Researcher: The target is a bacterial four helix bundle protein: MEETDLFRVFNDLAKEAWDLTLAWPALAQDILGKQFVRAIDSVGANLVGGDGRYSDAEALHFFEFARGSARESAFWIRQAVQRSLIVPQQADQMLKRIESGQKMLNSLINYRRRTKNKGIVRETVSIYRLGTLSHLAPSAPRLAPGASFQISHGGDL
The starting minibinder is: MMTDKELAEQTLKDTKEAAEEFKEEAENVSSEDDKFEKEGFEKAYDNVTSMIQKIEKILKKLDK

In silico complex, binder last:
């Protein structure tokens, strides 16, 4: 079984983006490299921020920003390919990994939207274990009397 | 091999196109349950728009 970790995907990409852009000419670093690294780092930062939230609405706010940052990071990679700053095979591998992370992030967002719409109060689902959501035991709900507890298996798995 | 001016000019052009794409994507989000999706695209728009201003400043220096 493939085990995927949404945070690990983007954290690994962030390390690679840093190492890759350090080798670029100074202007390319200034106008492309800084933005690429910032966009990738923002995905991880927003995933951590959303993971620590009690409410689904607050978590969704962070995860939607993470999704926007992932989209932006793909733009910067495509720019770098067009300017011959990344060899096409490396860029293709990074883009495929971003796409995989975007699918996991979409699944996380859809899961949190479903729990928000059903009035379920829950502790955060670990972003480190998203690839196993279909096997998760329910997290203990906290702080909201009367809420039902539920884990959804929607097609995001 | 791209000169610094060519790199900045091509990046400026493509960044302006991306800004319009992010703005359009934000405008096409239509429901209250999607307001955070809209804000995510608006953030991406803000990020790339700030780079447009920076690149334009760089181009003015390179034209000297």
């Amino acid at each position: 079984m493939e085990e995927t970790d949404l945070f690990r995907v983007f954290n690994d990409l962030a390390k690679e983006a840093w190492d890759l852009t350090l080798a670029w000419p100074a202007l390319a670093q200034d106008i492309l490299g800084k933005q690429f690294v910032r966009a990738i780092d923002s995905v991880g930062a927003n995933l951590v921020g959303g993971d620590g939230r009690y409410s689904d609405a607050e978590a969704l706010h962070f995860f939607e920003f993470a999704r926007g940052s992932a989209r932006e990071s793909a733009f910067w990679i495509r720019q770098a390919v067009q300017r011959s700053l990344i060899v096409p095979q490396q860029a293709d591998q990074m883009l495929k990994r971003i796409e995989s992370g975007q699918k996991m992030l979409n699944s996380l967002i859809n899961y949190r939207r479903r729990t928000k719409n059903k009035g379920i109060v829950r502790e955060t689902v670990s972003i480190y274990r998203l690839g196993t959501l279909s096997h998760l035991a329910p997290s203990a709900p906290r702080l909201a009397p009367g809420a039902s507890f539920q884990i959804s298996h929607g097609g995001d798995l | 091999m791209m000169t610094d001016k060519e790199l900045a000019e091509q990046t400026l052009k493509d960044t302006k196109e991306a800004a319009e794409e992010f703005k359009e994507e934000a405008e096409n989000v239509s429901s209250e349950d999607d307001k955070f999706e809209k804000e995510g695209f608006e953030k991406a728009y803000d990020n790339v728009t700030s780079m447009i201003q920076k690149i334009e400043k760089i181009l003015k220096k390179l034209d000297k």

Modeller: All structures, and all gains or losses in binding, are computed rather than measured.

Researcher: Is the binder variant with D14N and M51T likely to gain or lose affinity?

Modeller: It is predicted to lose affinity, so the starting design stays. N14 hydrogen bonds to target Q79 and Q82 but gives up D14's salt bridge with R83. T51 gains a hydrogen bond to target Q35 and loses methionine's packing against I31. The missing salt bridge may be costly, though the two effects aren't separated.

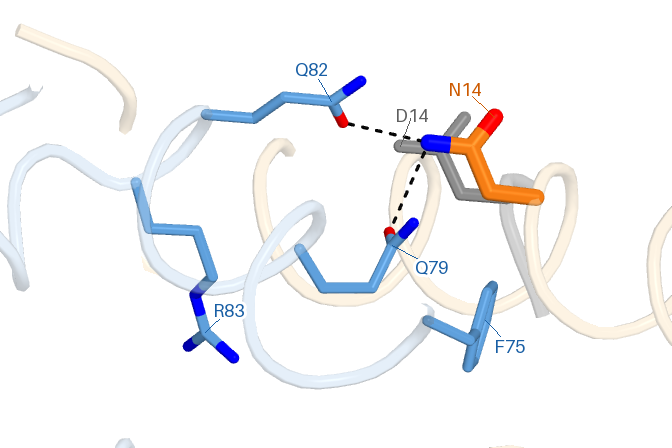
D14N, with the old side chain gray, the new one orange, and target F75, Q79, Q82 and R83 blue. These views use one predicted model apiece and draw its polar contacts as dashes; a bond that most other predictions lack is treated as absent in the text.

Researcher: Do E37F and E39S reduce affinity?

Modeller: No, predicted affinity increases, and both carry forward. E37 formed salt bridges with target R67 and R113 but sat near the negative E64, while F37 makes no lasting contact. S39 loses a hydrogen bond to target H61 and only grazes F65. Relief of charge repulsion may outweigh those losses.

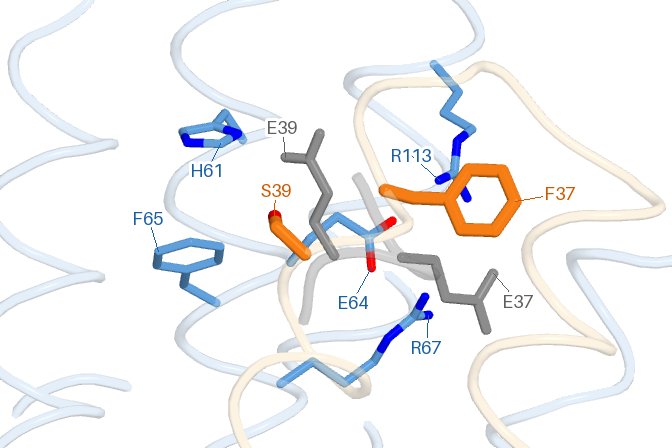
E37F and E39S with target H61, E64, F65, R67 and R113.

Researcher: What would you expect from T11V with G40A?

Modeller: Expect far weaker binding, so neither is kept. T11 lay against target I31 and hydrogen bonded to R83, while G40 brushed target E64, F65 and G68. The variant has no reliable modelled placement. Valine cannot make that hydrogen bond, and alanine may crowd a tight spot.

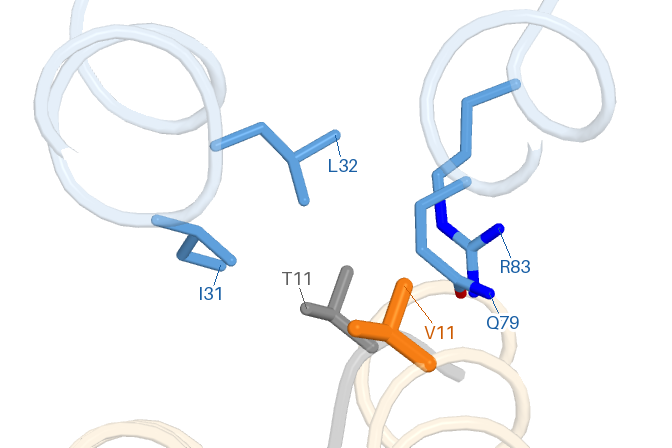
T11V with target I31, L32, Q79 and R83.

Researcher: Are Q10R and F37W good or bad news for binding?

Modeller: Bad news, by prediction, and both are dropped. R10 keeps the backbone hydrogen bond to target R83 but no longer packs there, perhaps because the arginines repel. W37 reaches target E64, R67 and R113, yet the added contact doesn't rescue the pair.

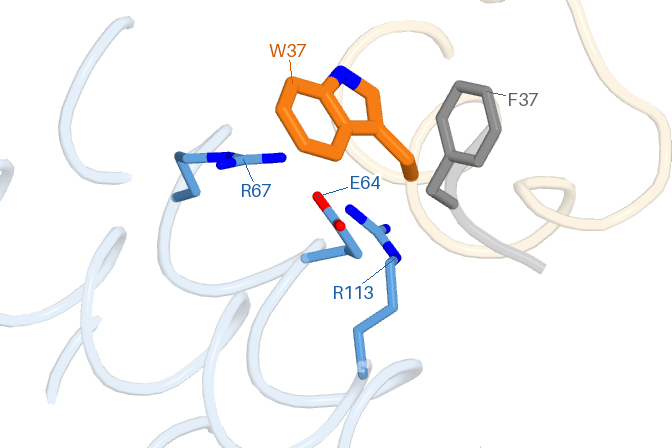
F37W with target E64, R67 and R113.

Researcher: What happens to affinity with T11I and G40A?

Modeller: Computed affinity falls sharply, and the best design so far stands. No trustworthy complex emerges. Isoleucine, like valine, lacks the hydroxyl that T11 offers target R83. Both T11 variants also contain G40A, so either position could be responsible.

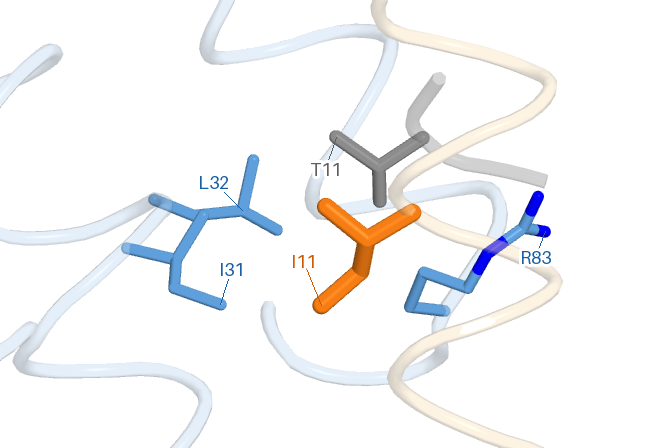
T11I with target I31, L32 and R83.

Researcher: Do K43Q and M51T give stronger binding than the best design so far?

Modeller: Yes, modelled binding strengthens, and both are kept. K43 had no stable contact, whereas Q43 lightly touches target F65. T51 again trades packing against target I31 for a hydrogen bond to Q35, while staying against W76. Threonine evidently can fit here, which points to D14N as the earlier liability.

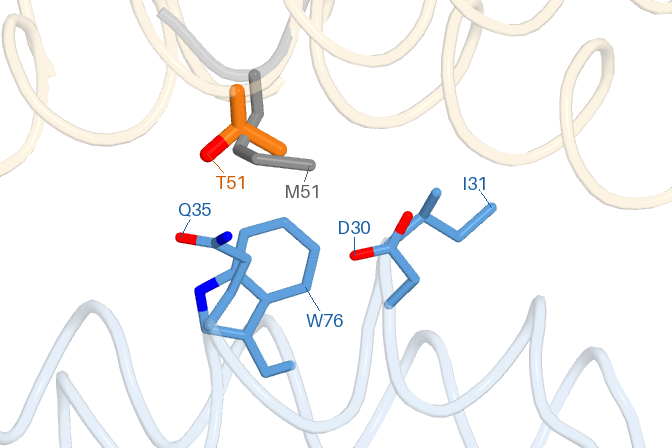
M51T with target D30, I31, Q35 and W76.

Researcher: Is a variant with G40N and I55V likely to gain or lose affinity?

Modeller: It is predicted to lose a great deal and is set aside. Its bound arrangement is uncertain. Asparagine may not fit where glycine approaches target F65 and G68, and valine shortens the side chain that rested on target I31.

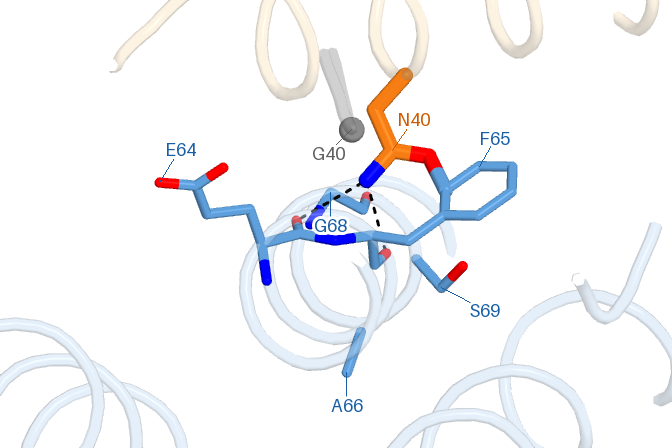
G40N with target E64, F65, A66, G68 and S69.

Researcher: Do E25R and I55H reduce affinity?

Modeller: Yes, predicted affinity drops steeply, so neither stays. Without a dependable structure, I can only reason from the old contacts. E25 formed a salt bridge with target R71, which arginine would tend to repel. Histidine puts a polar ring where I55 met the hydrophobic target I31.

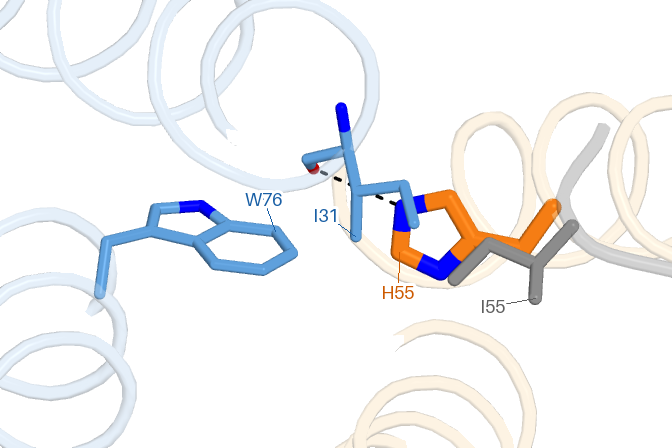
I55H with target I31 and W76.

Researcher: What would you expect from Q10L with V48F?

Modeller: Expect stronger binding, and both replacements carry forward. L10 preserves glutamine's packing and backbone hydrogen bond with target R83. V48 touched only target E72, but F48 also reaches F75 and W76. Joining that aromatic patch plausibly helps, although leucine may contribute too.

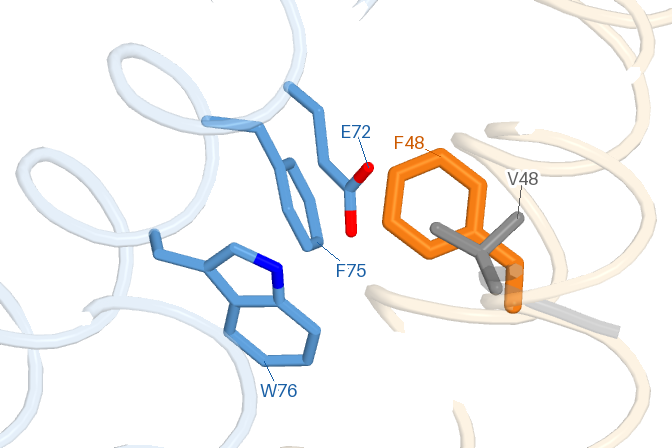
V48F with target E72, F75 and W76.

Researcher: Are D34L and K54H good or bad news?

Modeller: Neither: predicted binding is about the same, and they aren't adopted. In the binder's loop, L34 skims target H61 and E64, where D34 had no steady partner. H54 still hydrogen bonds to target D30, losing lysine's salt bridge but also its repulsion from target K34. Those effects may cancel.

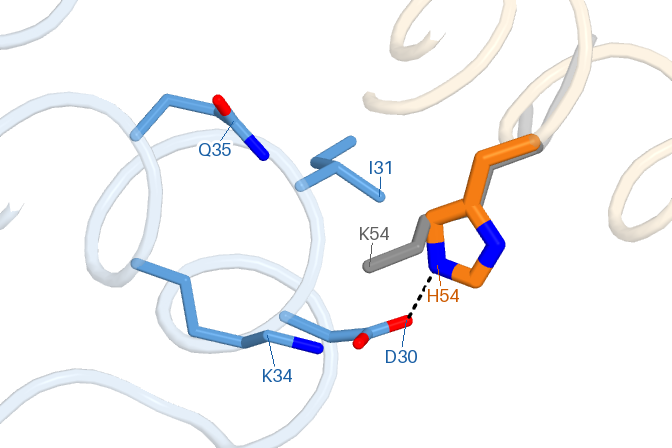
K54H with target D30, I31, K34 and Q35.

Researcher: What happens to affinity with L7Q and Q43K?

Modeller: Modelled affinity falls a long way, so both are discarded. L7 nestled against target L27, A28 and R83, while Q7 makes only glancing contacts, and binder L10 loses its backbone hydrogen bond to R83. Residue 43 rests on target F65 either way. Polar glutamine probably suits the nonpolar patch poorly, though restoring lysine may also hurt.

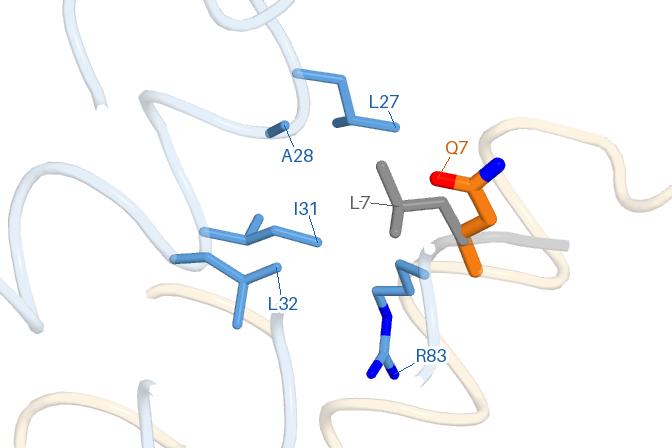
L7Q with target L27, A28, I31, L32 and R83.

Researcher: Do A44H and T51L give stronger binding than the best design so far?

Modeller: No, predicted binding weakens, and neither is retained. A44 sat against target E72, whereas H44 hydrogen bonds to it and contacts G68 and S69. L51 packs more fully than threonine against target I31, Q35 and W76. However, binder F22 and F41 lose contacts, suggesting that the added bulk disturbs the fit elsewhere.

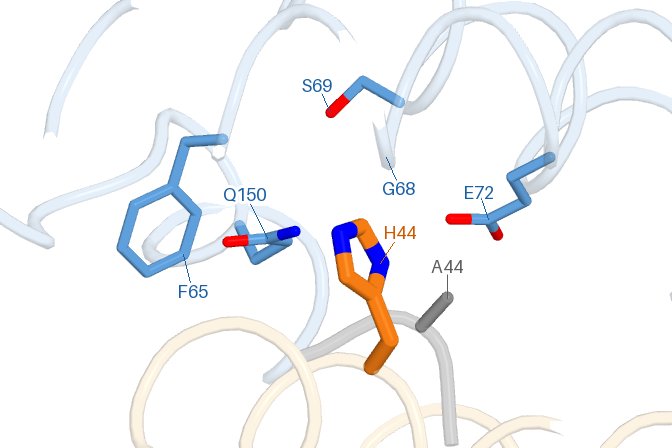
A44H with target F65, G68, S69 and E72.

Researcher: Is a variant with M2E, A44Y and F48W likely to gain or lose affinity?

Modeller: A large loss is expected, so all three are dropped. The binder can't be placed with confidence. Previously M2 touched target R83, A44 met E72, and F48 lay against E72, F75 and W76. Larger rings at 44 and 48 may overfill that space, but no single replacement can be blamed.

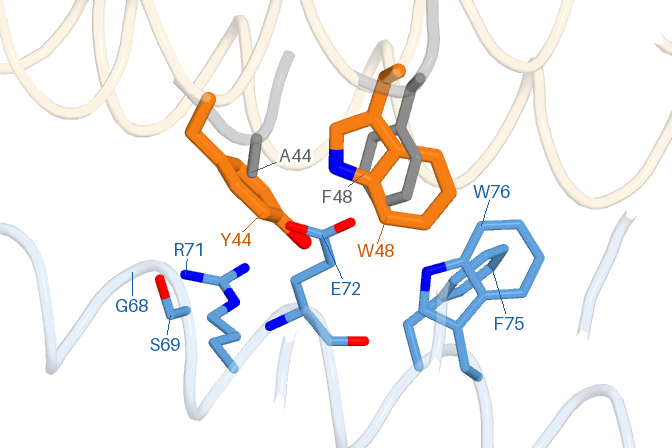
A44Y and F48W laid onto the earlier design's pose, with target G68, S69, R71, E72, F75 and W76.

Researcher: Do M1H, S39M and A44S reduce affinity?

Modeller: No, computed affinity rises, and all three stay. Residue 1 has no persistent contact before or after. M39 settles against target F65, which serine only grazed. S44 keeps alanine's packing with target E72 and adds a hydrogen bond with little extra bulk. These gains may outweigh the loss of binder E25's salt bridge to target R71.

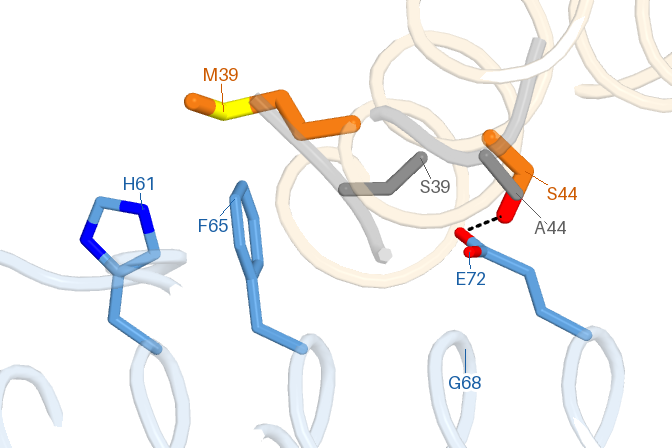
A44S and S39M with target H61, F65, G68 and E72.

Researcher: What would you expect from D4N, A18F and K54H?

Modeller: Expect much weaker binding, so none is kept. Residue 4 still touches target L27, residue 18 still meets target F75, and H54 again forfeits the salt bridge to target D30. These contacts don't explain so large a drop. Phenylalanine may be too big for alanine's place.

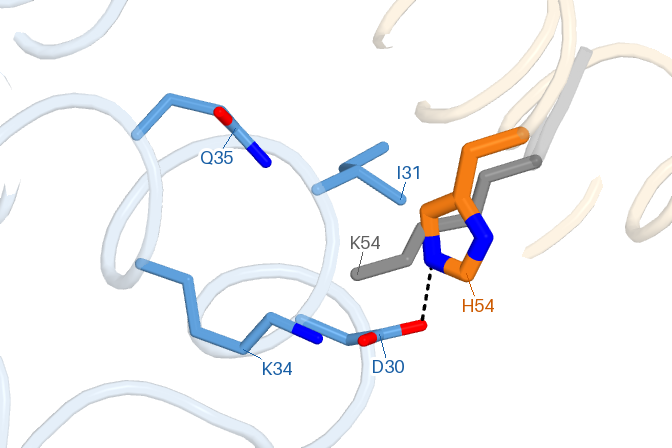
K54H with target D30, I31, K34 and Q35.

Researcher: Are D4N and E21Q good or bad news?

Modeller: Neither, as predicted binding roughly holds, and the best design so far is unchanged. N4 contacts target L27 as aspartate did, and residue 21 has no regular partner in either form. With D4N and K54H each tolerated in other variants, A18F is the likeliest cause of the previous loss.

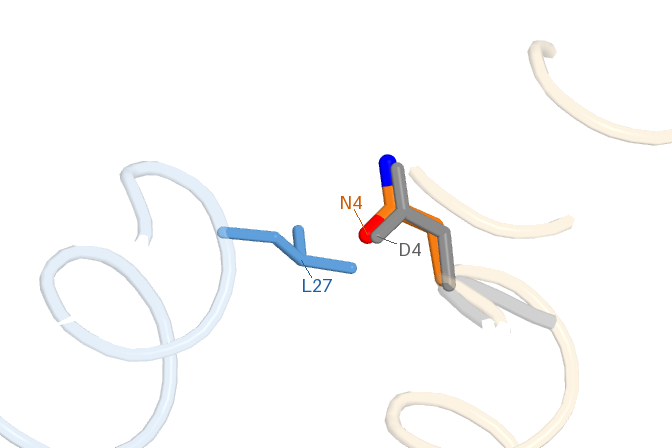
D4N with target L27.

Researcher: Which design is best overall?

Modeller: The one carrying M1H, Q10L, E37F, E39M, K43Q, A44S, V48F and M51T relative to the start, which it far surpasses in predicted binding.
Its sequence is: HMTDKELAELTLKDTKEAAEEFKEEAENVSSEDDKFFKMGFEQSYDNFTSTIQKIEKILKKLDK

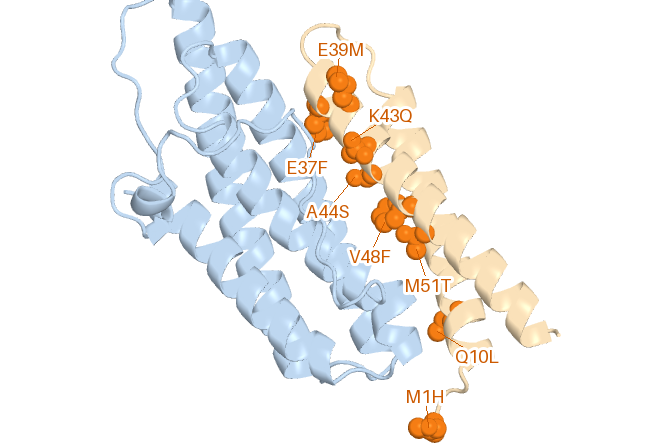
The final complex, with the target pale blue, the binder pale orange, and side chains that differ from the start as orange spheres.

Researcher: What does this target want from a binder?

Modeller: On the binder's first helix, the predictions favor leucine at 7 against target L27 and A28, and a small residue at 18 against F75. Binder L10, T11 and D14 hold target R83 through packing, hydrogen bonds and a salt bridge.

On the second helix, they favor binder F36 and F37 near target E64, M39 and Q43 against target F65, and glycine at 40. The small, polar S44 and N47 hydrogen bond to target E72, while F48 meets target F75 and W76. Binder T51 lies beside target Q35, and the hydrophobic I55 covers target I31.

They argue against adding a side chain at 40, placing large rings at 18 or 44, making 7 or 55 polar, and removing T11's hydroxyl or D14's charge. Because the replacements came in groups, each of these preferences remains an inference.